The target was a flavin reductase family protein from Gemmatimonadota.

Target sequence: MAVAPAVFRHVLGHLAGGVTVVTTRDDAGRHHGLTATAVCSVSLDPPLVLASLEREANTHGIIERSGVFALNFLADTEREVAVRFATTPDDKFQDLAVTTAHTGSPLLQGAVAWCDCVVVKSVEAGDHTVFIGRVEAAEVRRPEEPRPLVHYAGRWATLCD

Starting nanobody (VHH), numbered sequentially like the target: QVQLVESGGGLVQAEGSLRLSCLVSGDTSSVSAMGWYRQAPGKQREFVARISRRGGIGYADSVRGRFTISKDNSKKTLYLQMGSLQPEDTAVYYCRLYNVYDYWGQGTQVTVSS

Co-folded model of the target and the binder:
Amino acid sequence: MAVAPAVFRHVLGHLAGGVTVVTTRDDAGRHHGLTATAVCSVSLDPPLVLASLEREANTHGIIERSGVFALNFLADTEREVAVRFATTPDDKFQDLAVTTAHTGSPLLQGAVAWCDCVVVKSVEAGDHTVFIGRVEAAEVRRPEEPRPLVHYAGRWATLCD
Amino acid sequence: QVQLVESGGGLVQAEGSLRLSCLVSGDTSSVSAMGWYRQAPGKQREFVARISRRGGIGYADSVRGRFTISKDNSKKTLYLQMGSLQPEDTAVYYCRLYNVYDYWGQGTQVTVSS
Repeated sequence: MAVAPAVFRHVLGHLAGGVTVVTTRDDAGRHHGLTATAVCSVSLDPPLVLASLEREANTHGIIERSGVFALNFLADTEREVAVRFATTPDDKFQDLAVTTAHTGSPLLQGAVAWCDCVVVKSVEAGDHTVFIGRVEAAEVRRPEEPRPLVHYAGRWATLCD
Repeated sequence: QVQLVESGGGLVQAEGSLRLSCLVSGDTSSVSAMGWYRQAPGKQREFVARISRRGGIGYADSVRGRFTISKDNSKKTLYLQMGSLQPEDTAVYYCRLYNVYDYWGQGTQVTVSS
């Protein structure tokens, strides 16, 4: 018997997570994205990160085909962006400025920092795929704005002094 | 050991066409994507086109509609069909295999005259 889903979610909610929007671009050039906290660095040399996304999410299927994604680390002032990319099915990019670097994946102008990645390995793991991406370019846009958006115990939070 | 050999470059008149090939040898079982890059004199190397293992295709905006990337797995060959060529397309074109560690070819020169 595996741990019950409600227990799993409750316990894992106590691992504080920096809030990220994972973005990609489809064959038609349309932008897609999904709010996630299941991201981390993997390797320095070569520079690798991972993002773990539900296989049923639309963005998951787009990344599988495109082979690219970007990580956009949100500031505490961007809760509405996080909610939009977590819930709404349409026009997630309305009124959001984006740029691109190497892969064509949209980089949110308001993000504190970003990593632009090419998928180099994918691991199917239960109801998720772990995408391992090689970082082609990265930037800290707002080095003087240190407060990240955090998700903890079902709540939005940030860092305190 | 993976090796990449580009061919098919050359001199062509504006509005002309060329087809580049990239022959891949060695173990490619862990390759997630293949792509083309180019570098014009005095410029940084720039992305041109990519095809993922699952067949998803991306193009740089500057070549979309004019270039077509494809692959033939039985021949272990990546192709770039270049049409409507302009002098601005003049560059050394490089093949790339995406893996945990990158692999690059030595490049093939494409020169488009007016």

All structures and outcomes below were computed, and none rests on a measured affinity.

## Mutant 1: Gly56Ala + Ile57Val

Gly56Ala + Ile57Val, in the binder's CDR2, greatly reduced predicted binding. Gly56 had formed a backbone-to-backbone hydrogen bond with target Arg65, and the Ile57 backbone had bonded to target Asp27. The mutant could not be placed reliably on the target. Alanine may have hindered a close approach that glycine allowed, although the two substitutions were not separated.

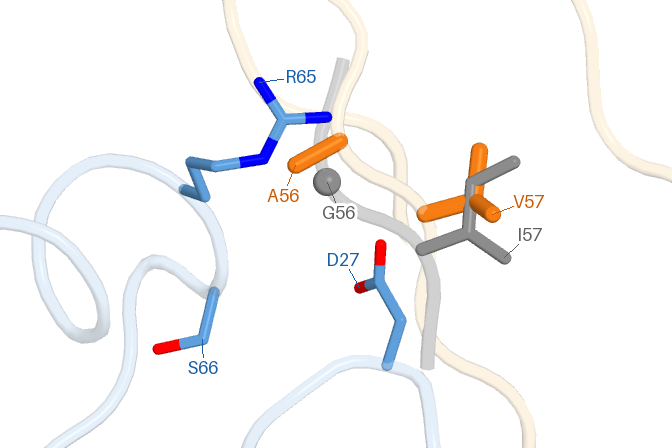
Gly56Ala + Ile57Val near target Asp27, Arg65 and Ser66, with old side chains gray, new ones orange and target residues blue. These views use one predicted model apiece and draw its polar contacts as dashes; the text counts only contacts that most of the models share.

## Mutant 2: Arg54Ser + Tyr98His

With Arg54Ser in CDR2 and Tyr98His in CDR3, predicted binding fell sharply, and no dependable complex was obtained. Arg54 had lain against target Glu64 and formed a salt bridge with it, while Tyr98 had rested on target Val118. Serine lacks arginine's charge and reach, and histidine offers less nonpolar surface than tyrosine, so either could have been responsible.

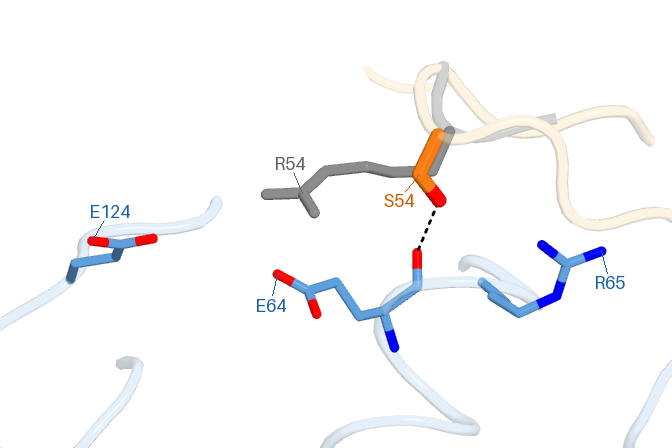
Arg54Ser with target Glu64, Arg65 and Glu124.

## Mutant 3: Ser32Ala

Ser32Ala, in CDR1, left predicted binding essentially unchanged. Alanine kept the contact with target Val120 but lost serine's hydrogen bond to the backbone of target Val119. Binder Val100 also stopped packing against target Pro46. The hydroxyl appeared dispensable, and the starting design remained the parent sequence.

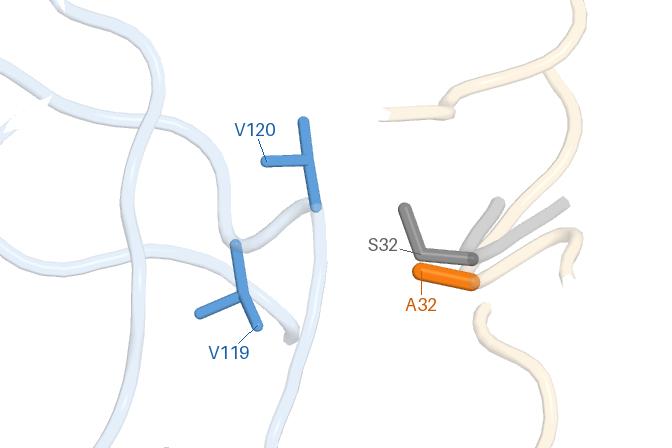
Ser32Ala with target Val119 and Val120.

## Mutant 4: Arg50Lys

Predicted binding was strongly reduced by Arg50Lys in CDR2. Arg50 had only grazed target Ser66, Val68 and Thr103, yet the mutant had no reliable binding mode. Those light contacts did not explain the loss, though positive charge alone was evidently insufficient here.

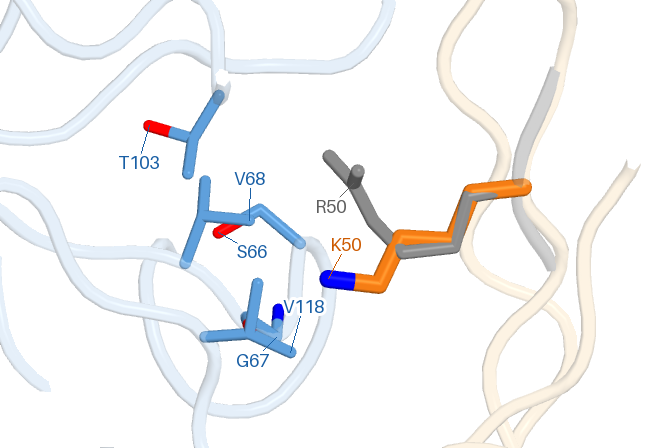
Arg50Lys, overlaid on the parent sequence's pose, with target Ser66, Val68, Thr103 and Val118.

## Mutant 5: Asp102Glu

The CDR3 substitution Asp102Glu made no appreciable difference to predicted binding. Like aspartate, glutamate lay against target Arg134 and formed a salt bridge with it, suggesting that either acid could serve. Binder Arg50 gained contact with target Val118, while binder Val100 and Tyr101 lost their packing against target Pro46. Asp102 was retained.

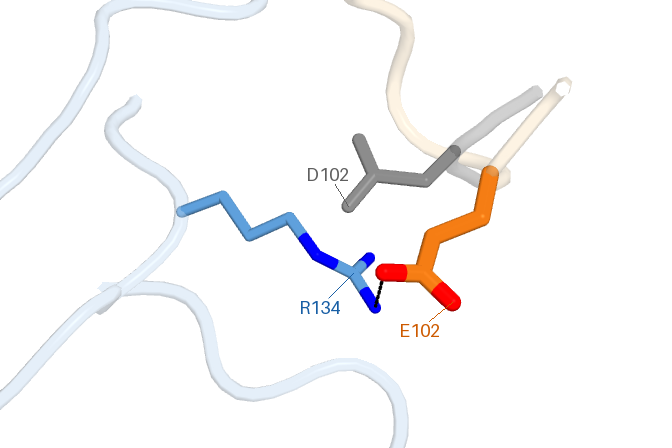
Asp102Glu with target Arg134.

## Mutant 6: Ile57Thr

Ile57Thr, in CDR2, improved predicted binding and became the parent sequence. The backbone hydrogen bond to target Asp27 gave way to glancing contacts with target Arg25 and Asp27. Binder Ser32 gained a hydrogen bond to the target Val120 backbone, and binder Arg50 settled against target Val118. Binder Arg64 was no longer close to the like charge of target Arg25, though binder Val100 lost its packing against target Pro46. The benefit probably came from this wider adjustment more than from threonine's own contacts.

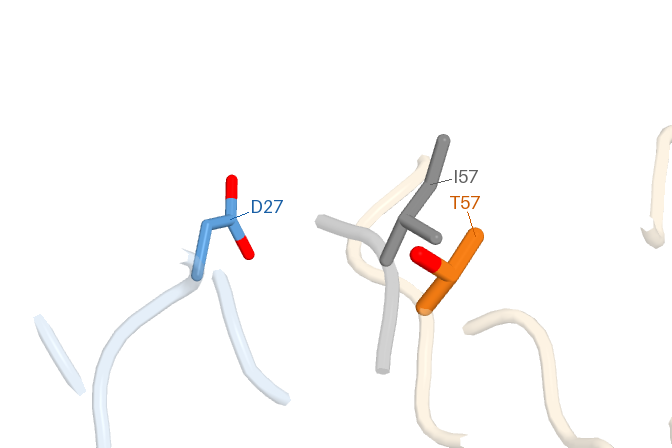
Ile57Thr with target Asp27.

## Mutant 7: Asn99Leu

Asn99Leu, in CDR3, caused a large reduction in predicted binding, leaving the complex without a well-defined arrangement. Asn99 had made only marginal contact with target Val120 and Arg134. Since there was little interaction to lose, the bulkier leucine may have crowded the interface or distorted the loop.

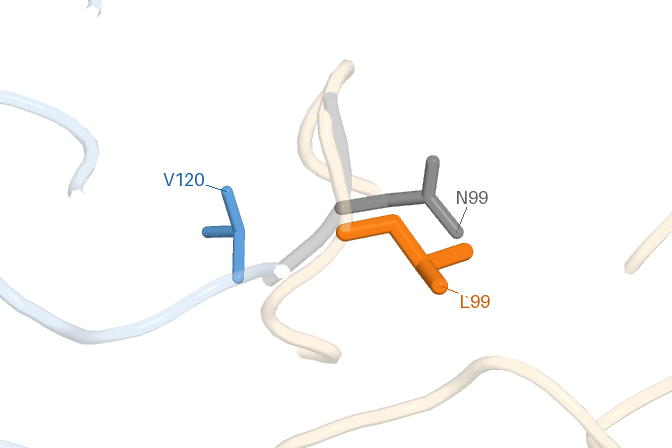
Asn99Leu with target Val120.

## Mutant 8: Ser52Val + Gly55Asp

For the CDR2 pair Ser52Val + Gly55Asp, predicted binding was greatly reduced, and the binder's placement became uncertain. Ser52 had hydrogen-bonded to the backbone of target Arg65, a residue that Gly55 had brushed. Valine has no hydroxyl for such a bond, and aspartate may have strained a turn suited to glycine. Their separate effects were unknown.

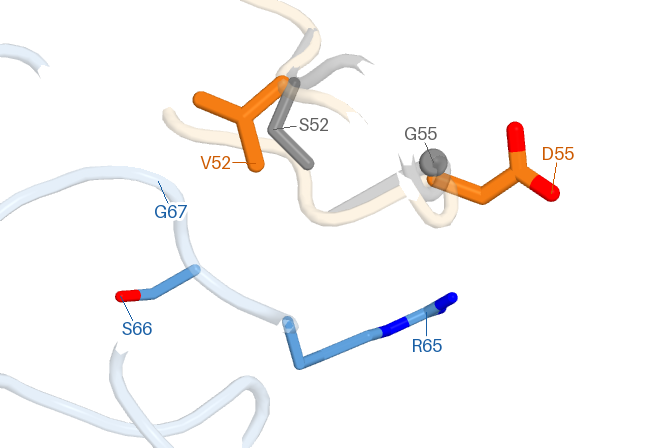
Ser52Val + Gly55Asp, overlaid on the parent sequence's pose, with target Arg65, Ser66 and Gly67.

## Mutant 9: Ser32Thr

Ser32Thr reduced predicted binding severely and yielded no credible complex. Ser32 had sat against target Val120 and hydrogen-bonded to its backbone. Threonine keeps the hydroxyl but adds a methyl branch. Because alanine had been tolerated, the likeliest explanation was a lack of room beside this target strand.

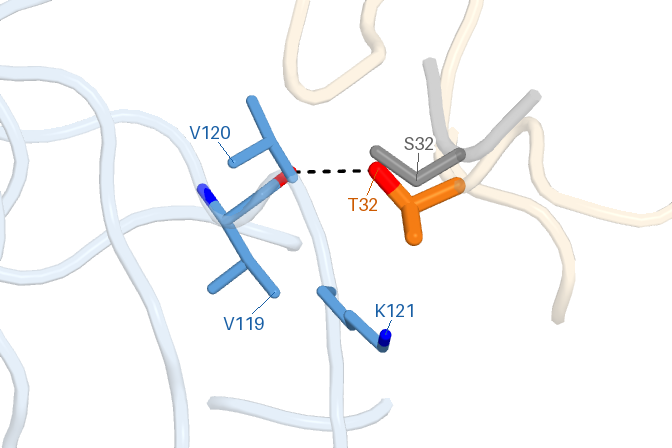
Ser32Thr with target Val119, Val120 and Lys121.

## Mutant 10: Val100Ser

Predicted binding was reduced by Val100Ser in CDR3. The Val100 backbone had hydrogen-bonded to target Arg134, whereas serine lost this bond and only skimmed target Pro46 and Val120. As the bond belonged to the main chain, valine's branched, nonpolar side chain may have helped indirectly by positioning the loop.

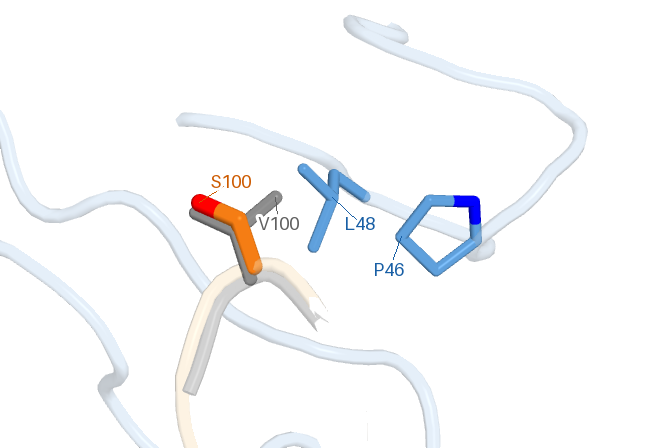
Val100Ser with target Pro46 and Leu48.

## Mutant 11: Arg50Ser

Arg50Ser brought a steep reduction in predicted binding, with no trustworthy binding mode. In the parent sequence, Arg50 lay against target Val118 but near the like charge of target Arg25. Serine would remove that repulsion, but was probably too short to fill the space beside Val118.

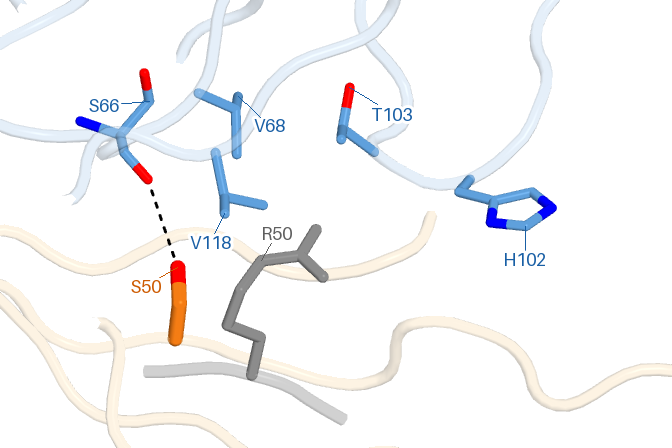
Arg50Ser with target Ser66, Val68, His102, Thr103 and Val118.

## Mutant 12: Arg50Leu

With Arg50Leu, predicted binding was about the same, and arginine was retained. Leucine contacted both Val68 and Val118 of the target and placed no charge near target Arg25, while binder Ser32 lost its bond to the target Val120 backbone. Position 50 thus appeared to need suitably shaped bulk more than charge. Leucine's branch or arginine's flat end might supply this where serine and the slender lysine did not.

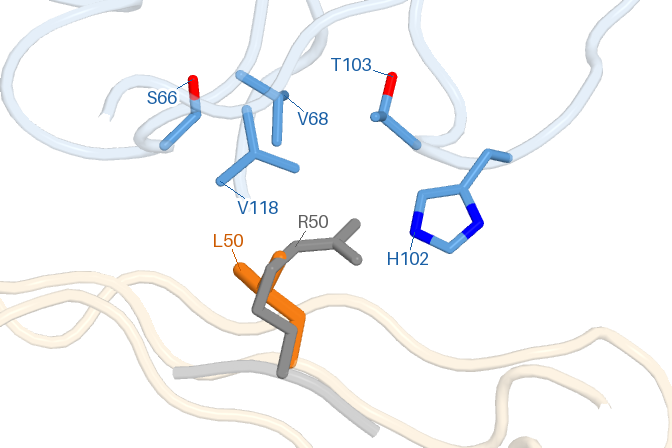
Arg50Leu with target Ser66, Val68, His102, Thr103 and Val118.

## Mutant 13: Tyr101Ala

Tyr101Ala, in CDR3, left predicted binding effectively unchanged and was not carried forward. Tyrosine had been only in light contact with target Pro46 and Arg134, and alanine made no persistent contact. The aromatic ring apparently contributed little.

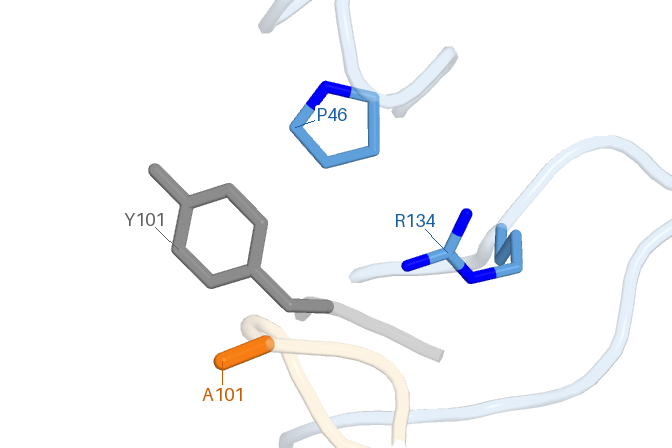
Tyr101Ala with target Pro46 and Arg134.

## Mutant 14: Arg96His + Tyr101Asp

Predicted binding was improved by Arg96His + Tyr101Asp, and both CDR3 substitutions entered the parent sequence. Arg96 had formed a salt bridge with target Glu136 but lay near the positive target Arg134. His96 instead hydrogen-bonded to Arg134, while Asp101 had no lasting target contact.

Binder framework residue Tyr37 also gained a hydrogen bond to target Arg134, and binder Ser32 and Tyr98 gained packing against target Val119 and Val120, respectively. Binder Val100 lost its backbone bond to Arg134, and binder Asp102 lost its packing there but kept the salt bridge. Relief of repulsion around Arg134 was a plausible cause, to which either substitution could have contributed.

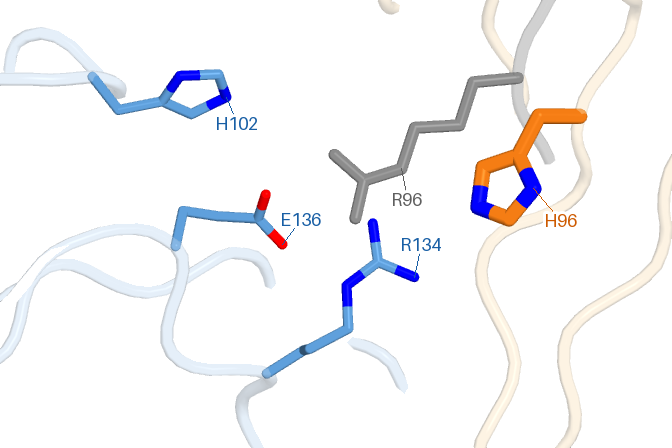
Arg96His with target His102, Arg134 and Glu136.

## Mutant 15: Val100Ala

Val100Ala reduced predicted binding. Valine had by then come to rest against target Lys121, whereas alanine merely grazed target Pro46 and Val120. Binder Ser32 lost its packing against target Val119, and hydrogen bonds from binder Tyr37 to target Arg134 and from the binder Thr57 backbone to target Arg25 disappeared. As with serine, a smaller side chain seemed to seat the loop less well.

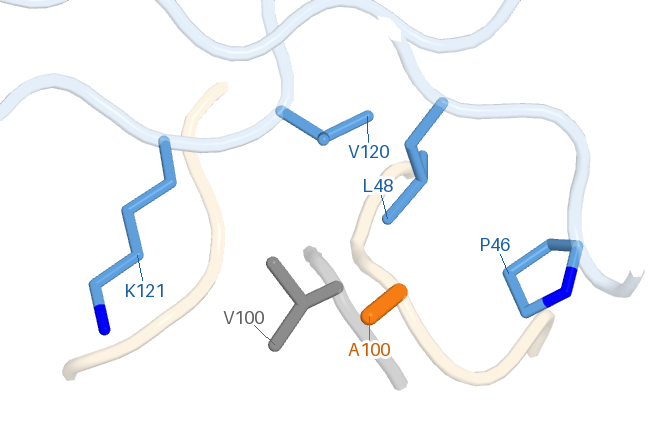
Val100Ala with target Pro46, Leu48, Val120 and Lys121.

## Mutant 16: Asn99Ala

Asn99Ala gave an improvement in predicted binding and was added to the parent sequence. Both asparagine and alanine touched target Val120 only lightly. Binder Ser32 exchanged its hydrogen bond to the target Val119 backbone for one to the target Lys121 backbone, and binder Tyr98 lost its packing against Val120. Considered alongside leucine, this suggested that a small residue at position 99 let the loops settle more favorably.

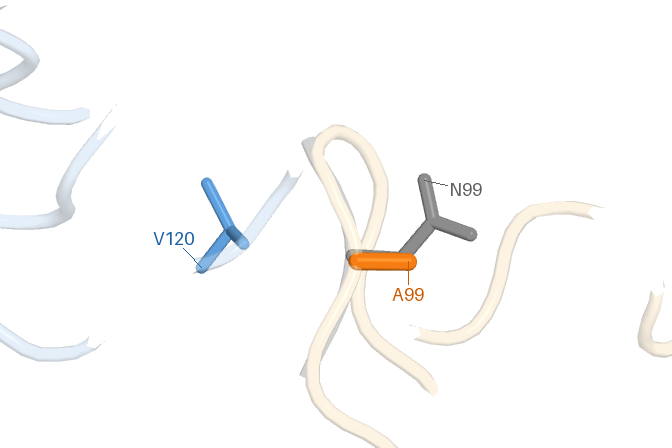
Asn99Ala with target Val120.

## Mutant 17: Tyr98Gln

Predicted binding dropped greatly with Tyr98Gln, and the mutant could not be positioned with confidence. The tyrosine had lain against target Val118 and Arg134. A broad aromatic ring can cover a nonpolar side chain and lie along an arginine, which the flexible, polar glutamine presumably could not match. Tyr98His may have imposed a similar cost in mutant 2.

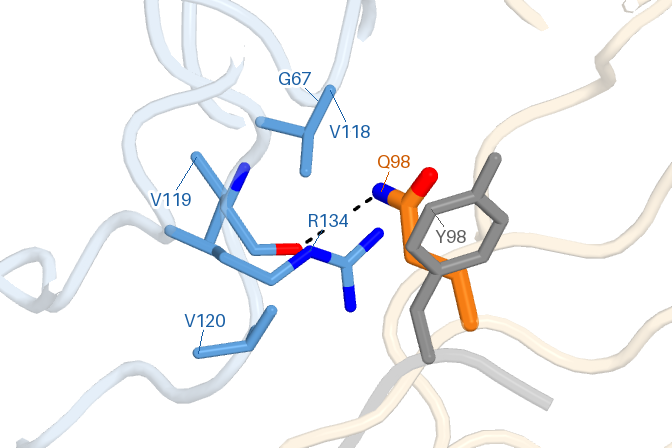
Tyr98Gln with target Val118, Val119, Val120 and Arg134.

## Mutant 18: Ser30Gly

Ser30Gly, in CDR1, had no clear effect on predicted binding and was not retained. Serine and glycine each made only slight contact with target Val120, consistent with a peripheral position.

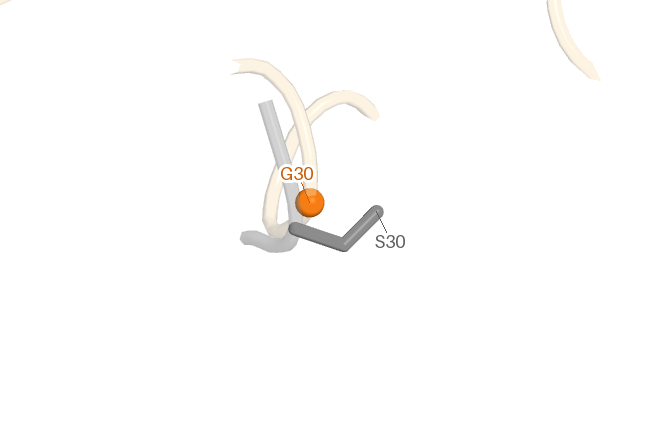
Ser30Gly, with no target residue close enough to be drawn.

## Final design and target preferences

The best design was mutant 16, which carried Ile57Thr + Arg96His + Asn99Ala + Tyr101Asp. Its interface was modelled with confidence, and predicted binding was greatly improved over the starting nanobody.

Final sequence: QVQLVESGGGLVQAEGSLRLSCLVSGDTSSVSAMGWYRQAPGKQREFVARISRRGGTGYADSVRGRFTISKDNSKKTLYLQMGSLQPEDTAVYYCHLYAVDDYWGQGTQVTVSS

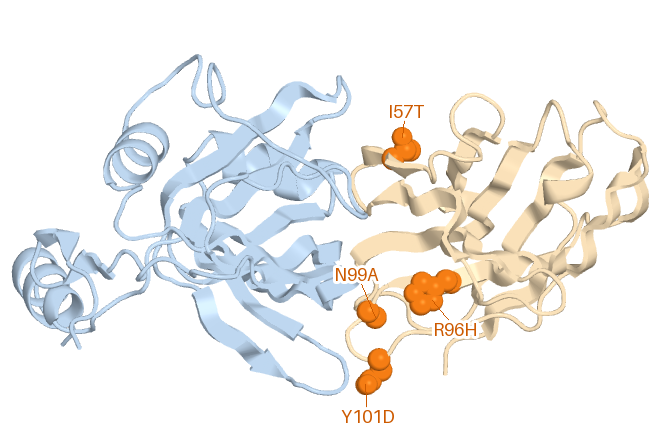
The whole final complex, with the target pale blue, the binder pale orange and side chains that differ from the start as orange spheres.

Along the target strand from Val118 to Lys121, the predictions favored nonpolar coverage by binder Tyr98, Val100 and either arginine or leucine at position 50. They also favored small side chains nearby, namely serine or alanine at binder position 32 and alanine at 99. Threonine at 32, leucine at 99, glutamine at 98, lysine or serine at 50, and serine or alanine at 100 all reduced predicted binding.

Around target Arg134, the predictions favored hydrogen-bonding partners, supplied by binder His96 and Tyr37, and an acid at binder position 102. Avoiding a neighboring positive charge appeared preferable even at the cost of the salt bridge to target Glu136, although His96 was tested only together with Asp101.

At the target helix bearing Glu64 and Arg65, the predictions favored preserving the binder's Arg54 salt bridge, Ser52 hydrogen bond and glycines at 55 and 56, with the caveat that these were changed only in double mutants. Threonine was preferred to isoleucine at binder position 57. Binder Phe47 rested against target His102 but was never varied, and the side chains at binder positions 30 and 101 appeared to contribute little through direct contact.